Interviewer: The target is a tail assembly chaperone from Caulobacter.

Target sequence: MTKNMLDRDPSFYDEVAASDKPYQLAILNADGTEDGLVLDILGSQSEVVQMEVNRLVNDRRKRKAQAAAVAKGEPLDFTPVEDDISFGHRLTAVRVVGWNLKAPFSAEAAYRLVSRSARISEQVTAASNDLGNFTSASSES

Starting minibinder: DYEKIIEEYYIKGDSSKLYKVLKKYAKILYKAYKSKSGDSEYAKKLKKVYDKMKEVYEKNKNLIYDIPLIMLKDYIDEGDLILERIKQ

Here is the predicted structure of the unmutated complex.
Amino acid sequence: MTKNMLDRDPSFYDEVAASDKPYQLAILNADGTEDGLVLDILGSQSEVVQMEVNRLVNDRRKRKAQAAAVAKGEPLDFTPVEDDISFGHRLTAVRVVGWNLKAPFSAEAAYRLVSRSARISEQVTAASNDLGNFTSASSES
Amino acid sequence: DYEKIIEEYYIKGDSSKLYKVLKKYAKILYKAYKSKSGDSEYAKKLKKVYDKMKEVYEKNKNLIYDIPLIMLKDYIDEGDLILERIKQ
Repeated sequence: MTKNMLDRDPSFYDEVAASDKPYQLAILNADGTEDGLVLDILGSQSEVVQMEVNRLVNDRRKRKAQAAAVAKGEPLDFTPVEDDISFGHRLTAVRVVGWNLKAPFSAEAAYRLVSRSARISEQVTAASNDLGNFTSASSES
Repeated sequence: DYEKIIEEYYIKGDSSKLYKVLKKYAKILYKAYKSKSGDSEYAKKLKKVYDKMKEVYEKNKNLIYDIPLIMLKDYIDEGDLILERIKQ
């Protein structure tokens, strides 16, 4: 019995592994022209990104639970706005694993970069969440 | 005012802006609740905002590593703690 069979290995569909291969993101100026900066970006499904996001989320959950326990008997306050902003920047920064700057790359430098530029931070987030940037077809371009 | 903005982003599906405005409105309602000695009307509105956050999260939870949804889940968890304390 013959079906319409596709000659592909199941690993062709391993989007986690594909997302672990860095995508070279050319950063755009506000007018849509290329700035010259290129960042090496991991996809949202990457095991590296999943591990780092889970760590950041779990650490933040622990801090909030401890704060709630200490504030027993009083109405809780929201986390300070700057802590929310910092958490969002850390979530973005874990997706950056390299760049074409002469300055040495580091995770701390990546965090500072995304925390000081909303334009860059937003482009990193968009690129990391676009699976099309990490599929086999996009890697040939 | 905020409720209109929230509805517009909700209809458009703009999750990247929606989670921010939901949090901002929740903060305003909670400040009003505290300054009015626990006025139950602000507590009801606050719960409705968190219910909306949960609704948005459940519609999109298959995208759990998207930053907007990570932030929304964080706000929902914070809101659960706040609302539990309001009951006391």

Designer: All structures and binding effects here are computed, not measured.

Interviewer: Binder Lys27 lies against target Phe78, while binder Tyr65, in a loop, meets target Ser44, Gln50, Val53, Asn54 and Arg95. Is K27E/Y65N expected to increase affinity?

Designer: Yes, a large increase is expected, and this becomes the parent sequence. Asn65 hydrogen-bonds to target Gln50 and the Ser44 backbone, touches Val49 and keeps a backbone bond to Arg95. Glu27 still meets target Phe78, but near the like-charged Asp84. The new hydrogen bonds plausibly help, though neither substitution is isolated.

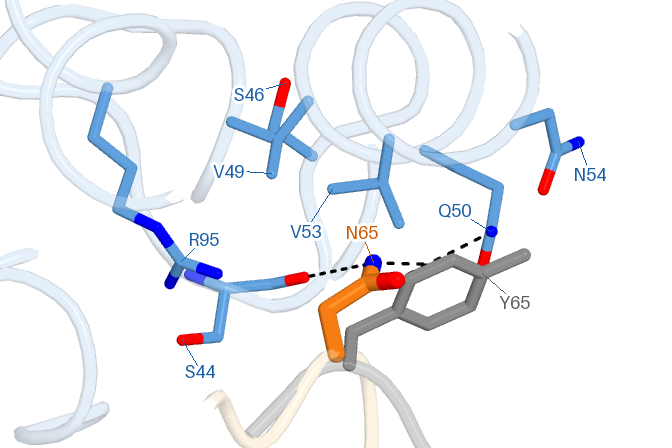
Y65N near target Ser44, Gln50 and Arg95, with the old side chain gray, the new one orange and target residues blue. Each close-up shows one of several predicted models, with close polar atoms joined by dashes; some don't hold up in repeat predictions, and the text doesn't count them.

Interviewer: Binder Ile67 rests on target Leu91, Thr92 and Arg95, and binder Glu78 engages target Lys64, Phe78 and Thr79. Binder Ala26 and Leu81 only graze the target. Is A26W/I67T/E78Y/L81W a poorer binder than the parent sequence?

Designer: Yes, it is predicted to be far poorer. The binder shifts, both tryptophans meet the target loop around Leu76, and Thr67 hydrogen-bonds to target Thr92 and Arg95. Tyr78 loses the salt bridge to target Lys64. That loss and the added bulk may outweigh the new contacts.

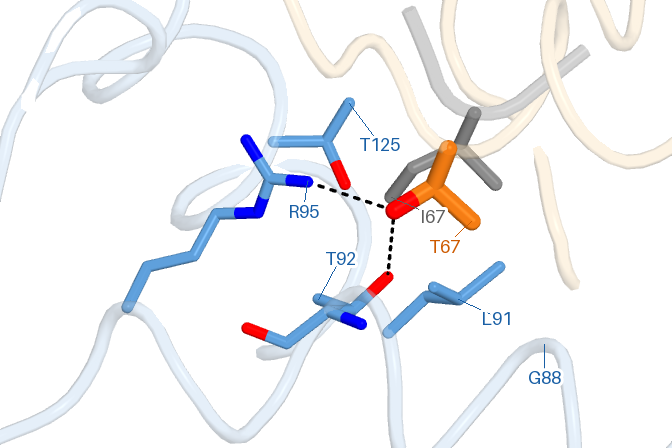
I67T beside target Gly88, Leu91, Thr92 and Arg95.

Interviewer: Binder Asp66 brushes target Asn129, and binder Ile70 sits against target Phe87 and Leu91. After D66E/I70E, how well does it bind?

Designer: Probably far less well, and no reliable binding mode emerges. A carboxylate at position 70 would face hydrophobic target side chains, a likely penalty.

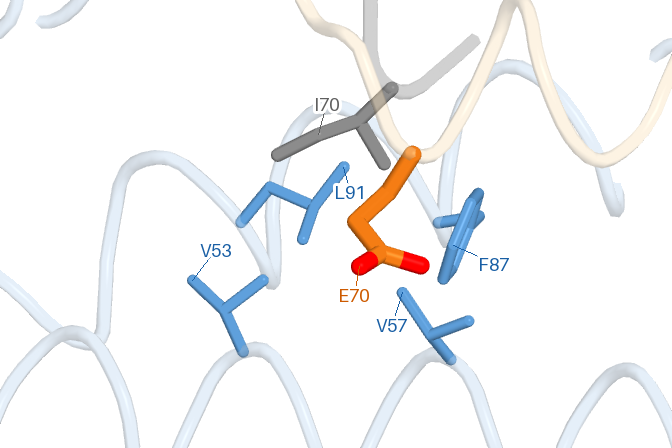
I70E superimposed on the parent pose, near target Val53, Phe87 and Leu91.

Interviewer: Binder Leu22 has no lasting target contact, while loop residue Ile64 touches target Gln45. Tell me what L22Q/I64P does to affinity.

Designer: It raises predicted affinity, and both substitutions carry forward. Pro64 lies against target Ser44 and Gln45, binder Asn65 gains contact with target Val53, and Gln22 stays off the interface. Proline may stiffen the loop in a useful shape, but its share is uncertain.

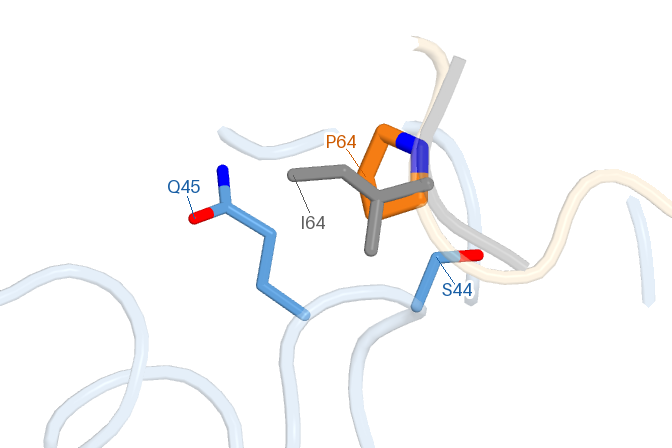
I64P beside target Ser44 and Gln45.

Interviewer: In binder helix 4, Asp80 has no regular target partner, while Arg85 bonds to the target's Glu74 backbone and touches Leu76. How should D80K/R85K rank against the parent sequence?

Designer: About level in the predictions, so the parent stays. Lys85 only skims target Gly73, suggesting that the arginine's contacts add little.

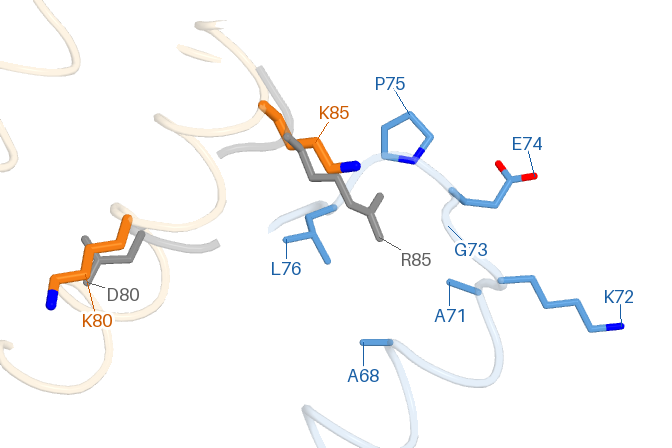
D80K/R85K with target Gly73, Glu74 and Leu76.

Interviewer: E41K/R85K replaces that arginine along with binder Glu41, outside the interface in helix 3. Is an increase in affinity expected?

Designer: No; essentially no change is expected, and neither is kept. Lys85 now touches target Pro75. The bond to the target's Glu74 backbone again seems dispensable.

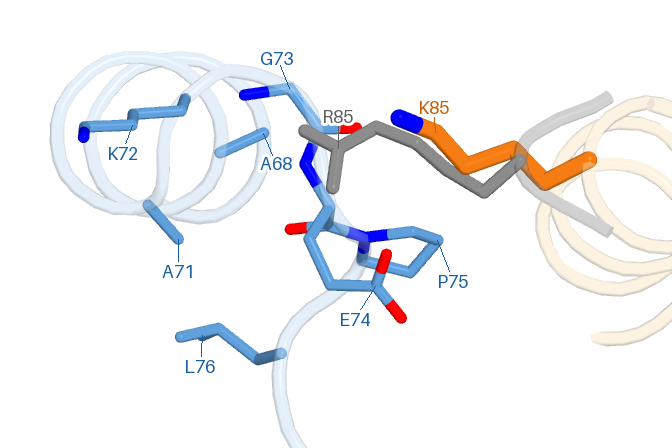
R85K near target Glu74, Pro75 and Leu76.

Interviewer: Neither binder Tyr19 nor Leu69 consistently touches the target. Is Y19S/L69Q a poorer binder than the parent sequence?

Designer: Yes, far poorer by prediction, with no dependable placement on the target. Interface contacts don't explain this; the binder's own packing might suffer.

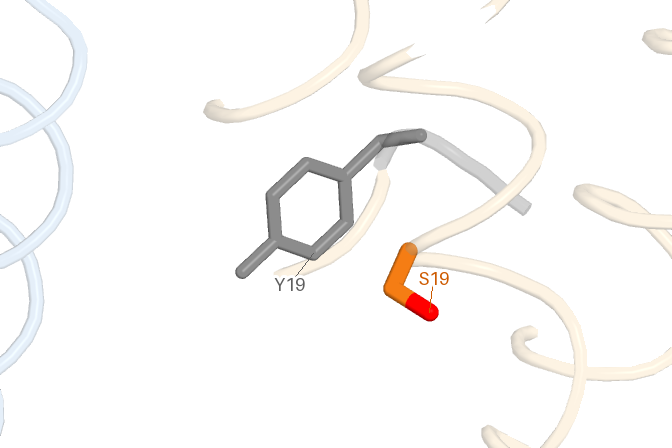
Y19S superimposed on the parent pose, with no target residue close enough to draw.

Interviewer: Binder Asp51 is off the interface, while Asn65 hydrogen-bonds to target Ser44, Gln50 and Arg95. After D51E/N65Y, how well does it bind?

Designer: Probably much less well. Tyr65 retains contact with target Gln50, Val53 and Arg95 but lacks the hydrogen bonds to Ser44 and Gln50. Since Glu51 gains no target partner, those missing bonds are the likelier cause.

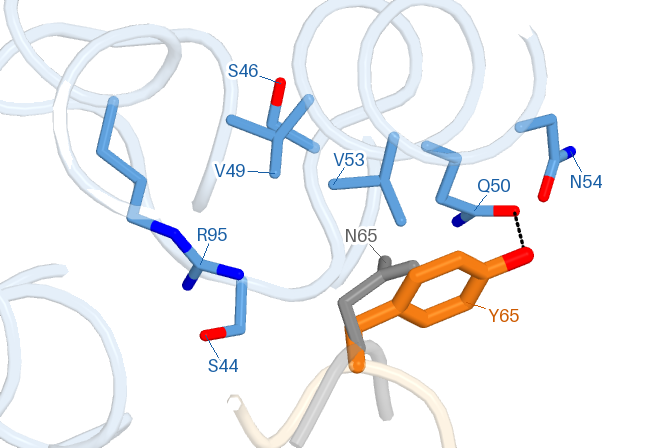
N65Y among target Ser44, Gln50, Val53 and Arg95.

Interviewer: Binder Ala43 in helix 3 and Leu69, Gly79 and Asp80 in helix 4 all lack persistent target contacts. What does A43L/L69Q/G79I/D80K do to affinity?

Designer: It raises computed affinity, giving a new parent sequence. Only Ile79 reaches the target, lying against Phe78. Covering that ring and replacing a flexible helical glycine could both help, although the four substitutions aren't separated. Gln69 is tolerated here, which casts suspicion on Y19S in the earlier pair.

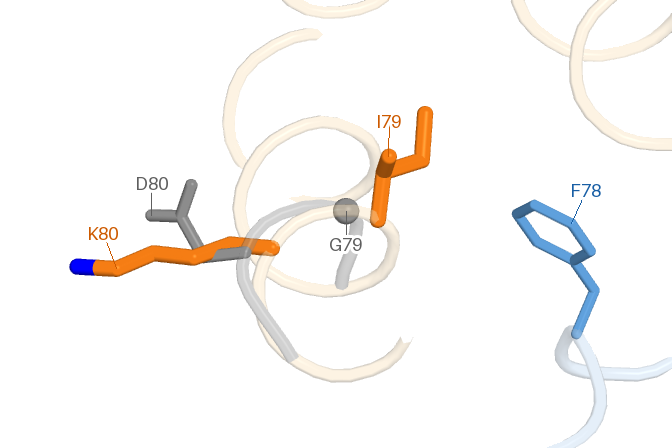
G79I/D80K with target Phe78.

Interviewer: E41K/N65Y/I79G/R85K changes the binder's noncontacting Glu41 and its partners for target Gln50, Phe78 and Glu74, respectively. Where should it rank?

Designer: Far below the parent sequence, as modelled. Tyr65 loses the bonds to target Ser44 and Gln50, Gly79 leaves target Phe78, and Lys85 hardly reaches target Leu76. E41K/R85K looks neutral on its own, so positions 65 and 79 are the suspects.

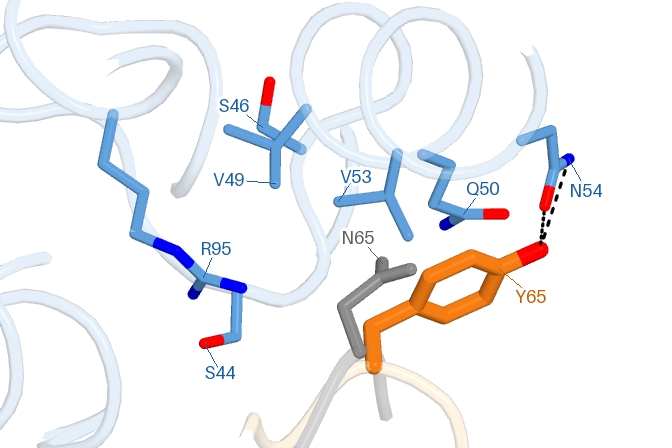
N65Y near target Gln50, Val53 and Asn54.

Interviewer: Binder Ile67 meets target Leu91, Thr92 and Arg95; binder Asp74 forms salt bridges with target Arg60 and Lys64; binder Ile79 and Ile82 touch target Phe78. Is I67Y/D74N/I79W/I82M expected to increase affinity?

Designer: No; a large decrease is expected, and the complex has no convincing arrangement. Neutral asparagine cannot keep the salt bridges, and the aromatic rings may crowd sites that fit isoleucine.

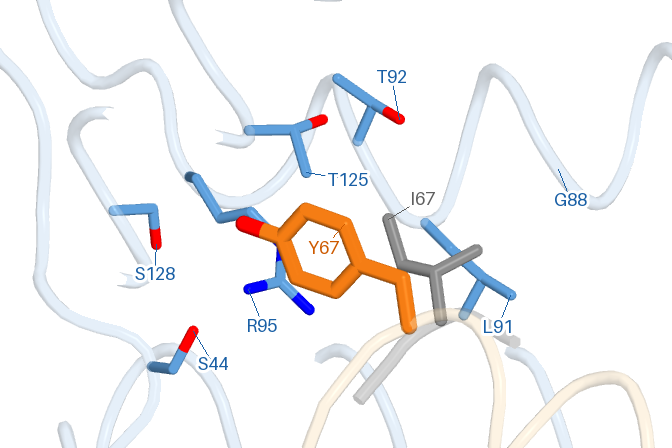
I67Y superimposed on the parent pose, near target Leu91, Thr92 and Arg95.

Interviewer: Binder Tyr30 lies against target Leu76 and Phe78 and bonds to the Leu76 backbone. Binder Met71 touches target Phe87. Is Y30V/M71I a poorer binder?

Designer: Yes, much poorer in the predictions. Val30 keeps only target Phe78, while Ile71 still meets target Phe87. Valine lacks tyrosine's reach and hydroxyl, which probably matters, though branching at position 71 could also hurt.

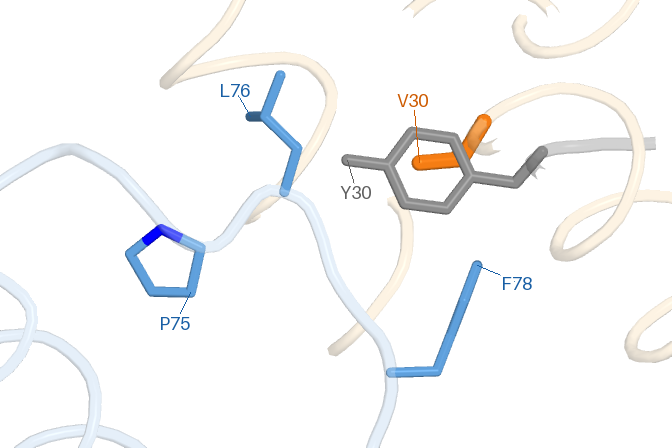
Y30V beside target Pro75, Leu76 and Phe78.

Interviewer: Binder Ile67 and Ile82 rest on target Leu91 and Phe78, respectively, while binder Glu55 and Lys73 have no stable target partners. How well does E55D/I67F/K73L/I82L bind?

Designer: Probably far less well than the parent sequence, with no trustworthy pose to inspect. A ring at position 67 may again be too bulky, but smaller, polar threonine also appears in a poorer variant. The site may need both isoleucine's shape and its hydrophobicity.

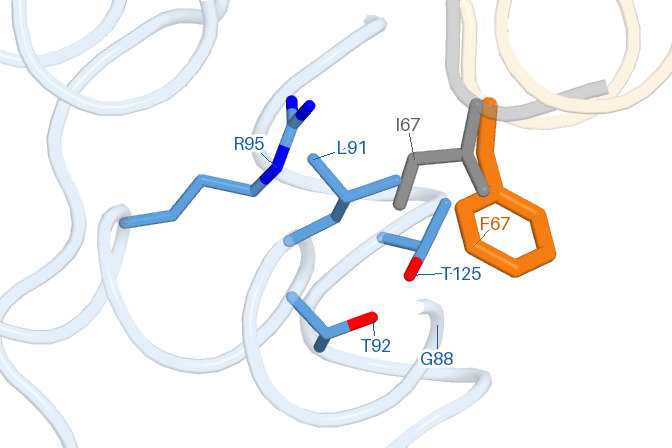
I67F near target Leu91, Thr92 and Arg95.

Interviewer: Binder Asn65 bonds to target Ser44 and Gln50, and binder Glu78 pairs with target Lys64 and bonds to Thr79. How should N65T/E78K rank?

Designer: Far below the parent sequence in predicted binding, and its position on the target is unresolved. Lys78 could repel target Lys64, while threonine may be too short to reproduce asparagine's bonds.

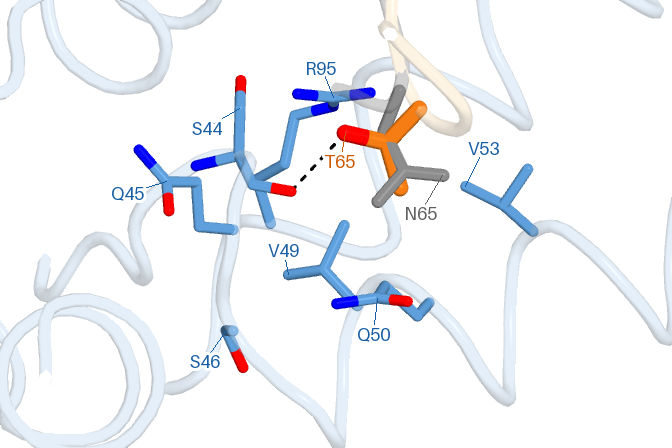
N65T near target Ser44, Val49 and Gln50.

Interviewer: Binder Glu27 and Ile79 both touch target Phe78, with the glutamate close to target Asp84. Is E27I/I79M expected to increase affinity?

Designer: No; little change is expected, so the parent stays. Both new residues keep contact with target Phe78, and the like-charge pairing disappears without evident benefit. These positions seem to accept several ways of covering the ring.

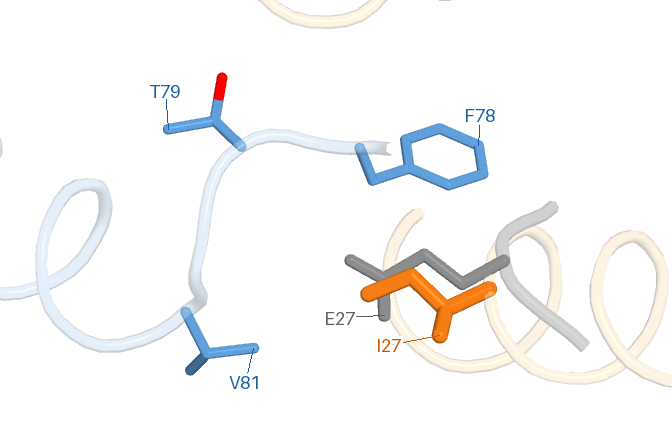
E27I beside target Phe78, Thr79 and Val81.

Interviewer: I28A/N65Y/K73G/E78K changes the binder's noncontacting Ile28 and Lys73, plus its partners for target Gln50 and Lys64. Is this variant a poorer binder?

Designer: Yes, it is modelled as far poorer. Tyr65 bonds to target Asn54 instead of Ser44 and Gln50. Lys78 bonds to the target's Phe78 backbone but loses Lys64 and Thr79. Both exchanges probably cost, and Gly73 may loosen the binder's helix.

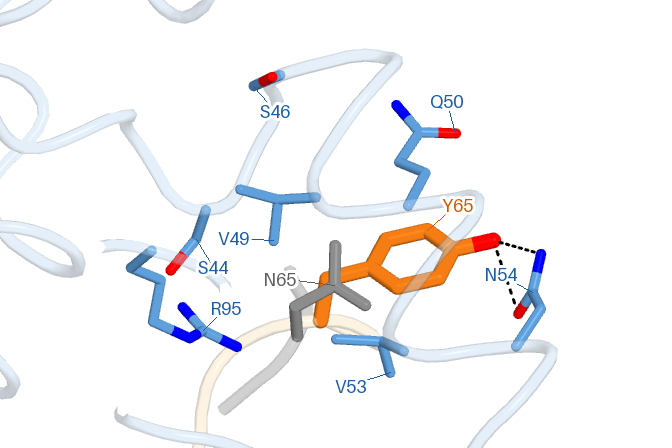
N65Y with target Ser44, Gln50 and Asn54.

Interviewer: Binder Asp1 makes no sustained target contact, while Asn65 has its bonds to target Ser44, Gln50 and Arg95. Tell me what D1S/N65Y does to affinity.

Designer: It lowers predicted affinity. Ser1 stays off the interface. Tyr65 spreads over target Ser44, Gln50, Val53 and Asn54 and bonds to Asn54, but this apparently cannot replace asparagine's hydrogen bonds.

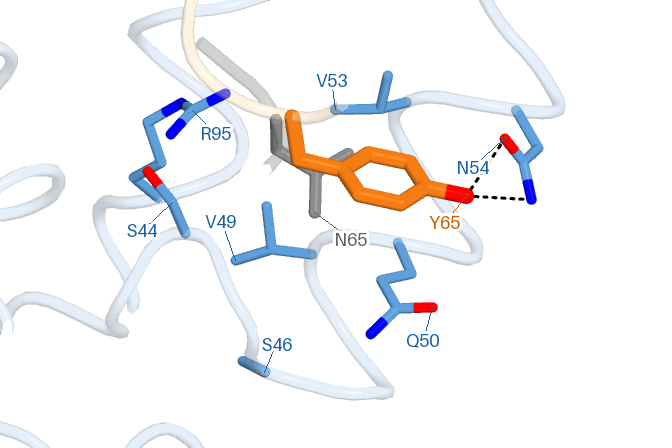
N65Y among target Ser44, Gln50, Val53 and Asn54.

Interviewer: Which design comes out best overall?

Designer: The one carrying L22Q/K27E/A43L/I64P/Y65N/L69Q/G79I/D80K, which is predicted to bind far better than the start, with a confidently modelled interface.

Final sequence: DYEKIIEEYYIKGDSSKLYKVQKKYAEILYKAYKSKSGDSEYLKKLKKVYDKMKEVYEKNKNLPNDIPQIMLKDYIDEIKLILERIKQ

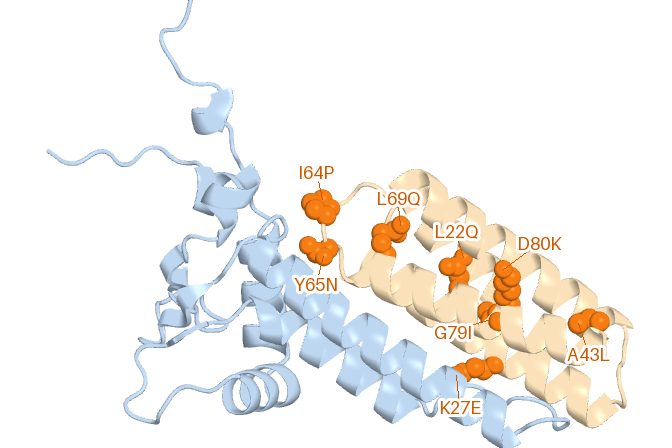
The whole final complex, with the target pale blue, the binder pale orange and side chains that differ from the start as orange spheres.

Interviewer: What does this target want from a binder?

Designer: The predictions most consistently favor asparagine over tyrosine at binder position 65, where a compact amide bonds to target Ser44 and Gln50. Proline at 64 may support it.

They also favor aliphatic side chains, binder Ile67, Ile70 and Met71, against the target helix bearing Phe87 and Leu91. Around target Phe78 they favor hydrophobic cover from binder Tyr30, Ile82 and either isoleucine or methionine at 79, with the tyrosine also bonding to the target's Leu76 backbone. Acidic binder residues at 74 and 78 complement target Arg60 and Lys64. Binder positions 27 and 85 appear more forgiving.

The predictions disfavor variants with aromatic or polar replacements at 67, a charge at 70, valine at 30, or loss of the acids at 74 and 78. Because every variant combines substitutions, these preferences remain inferences.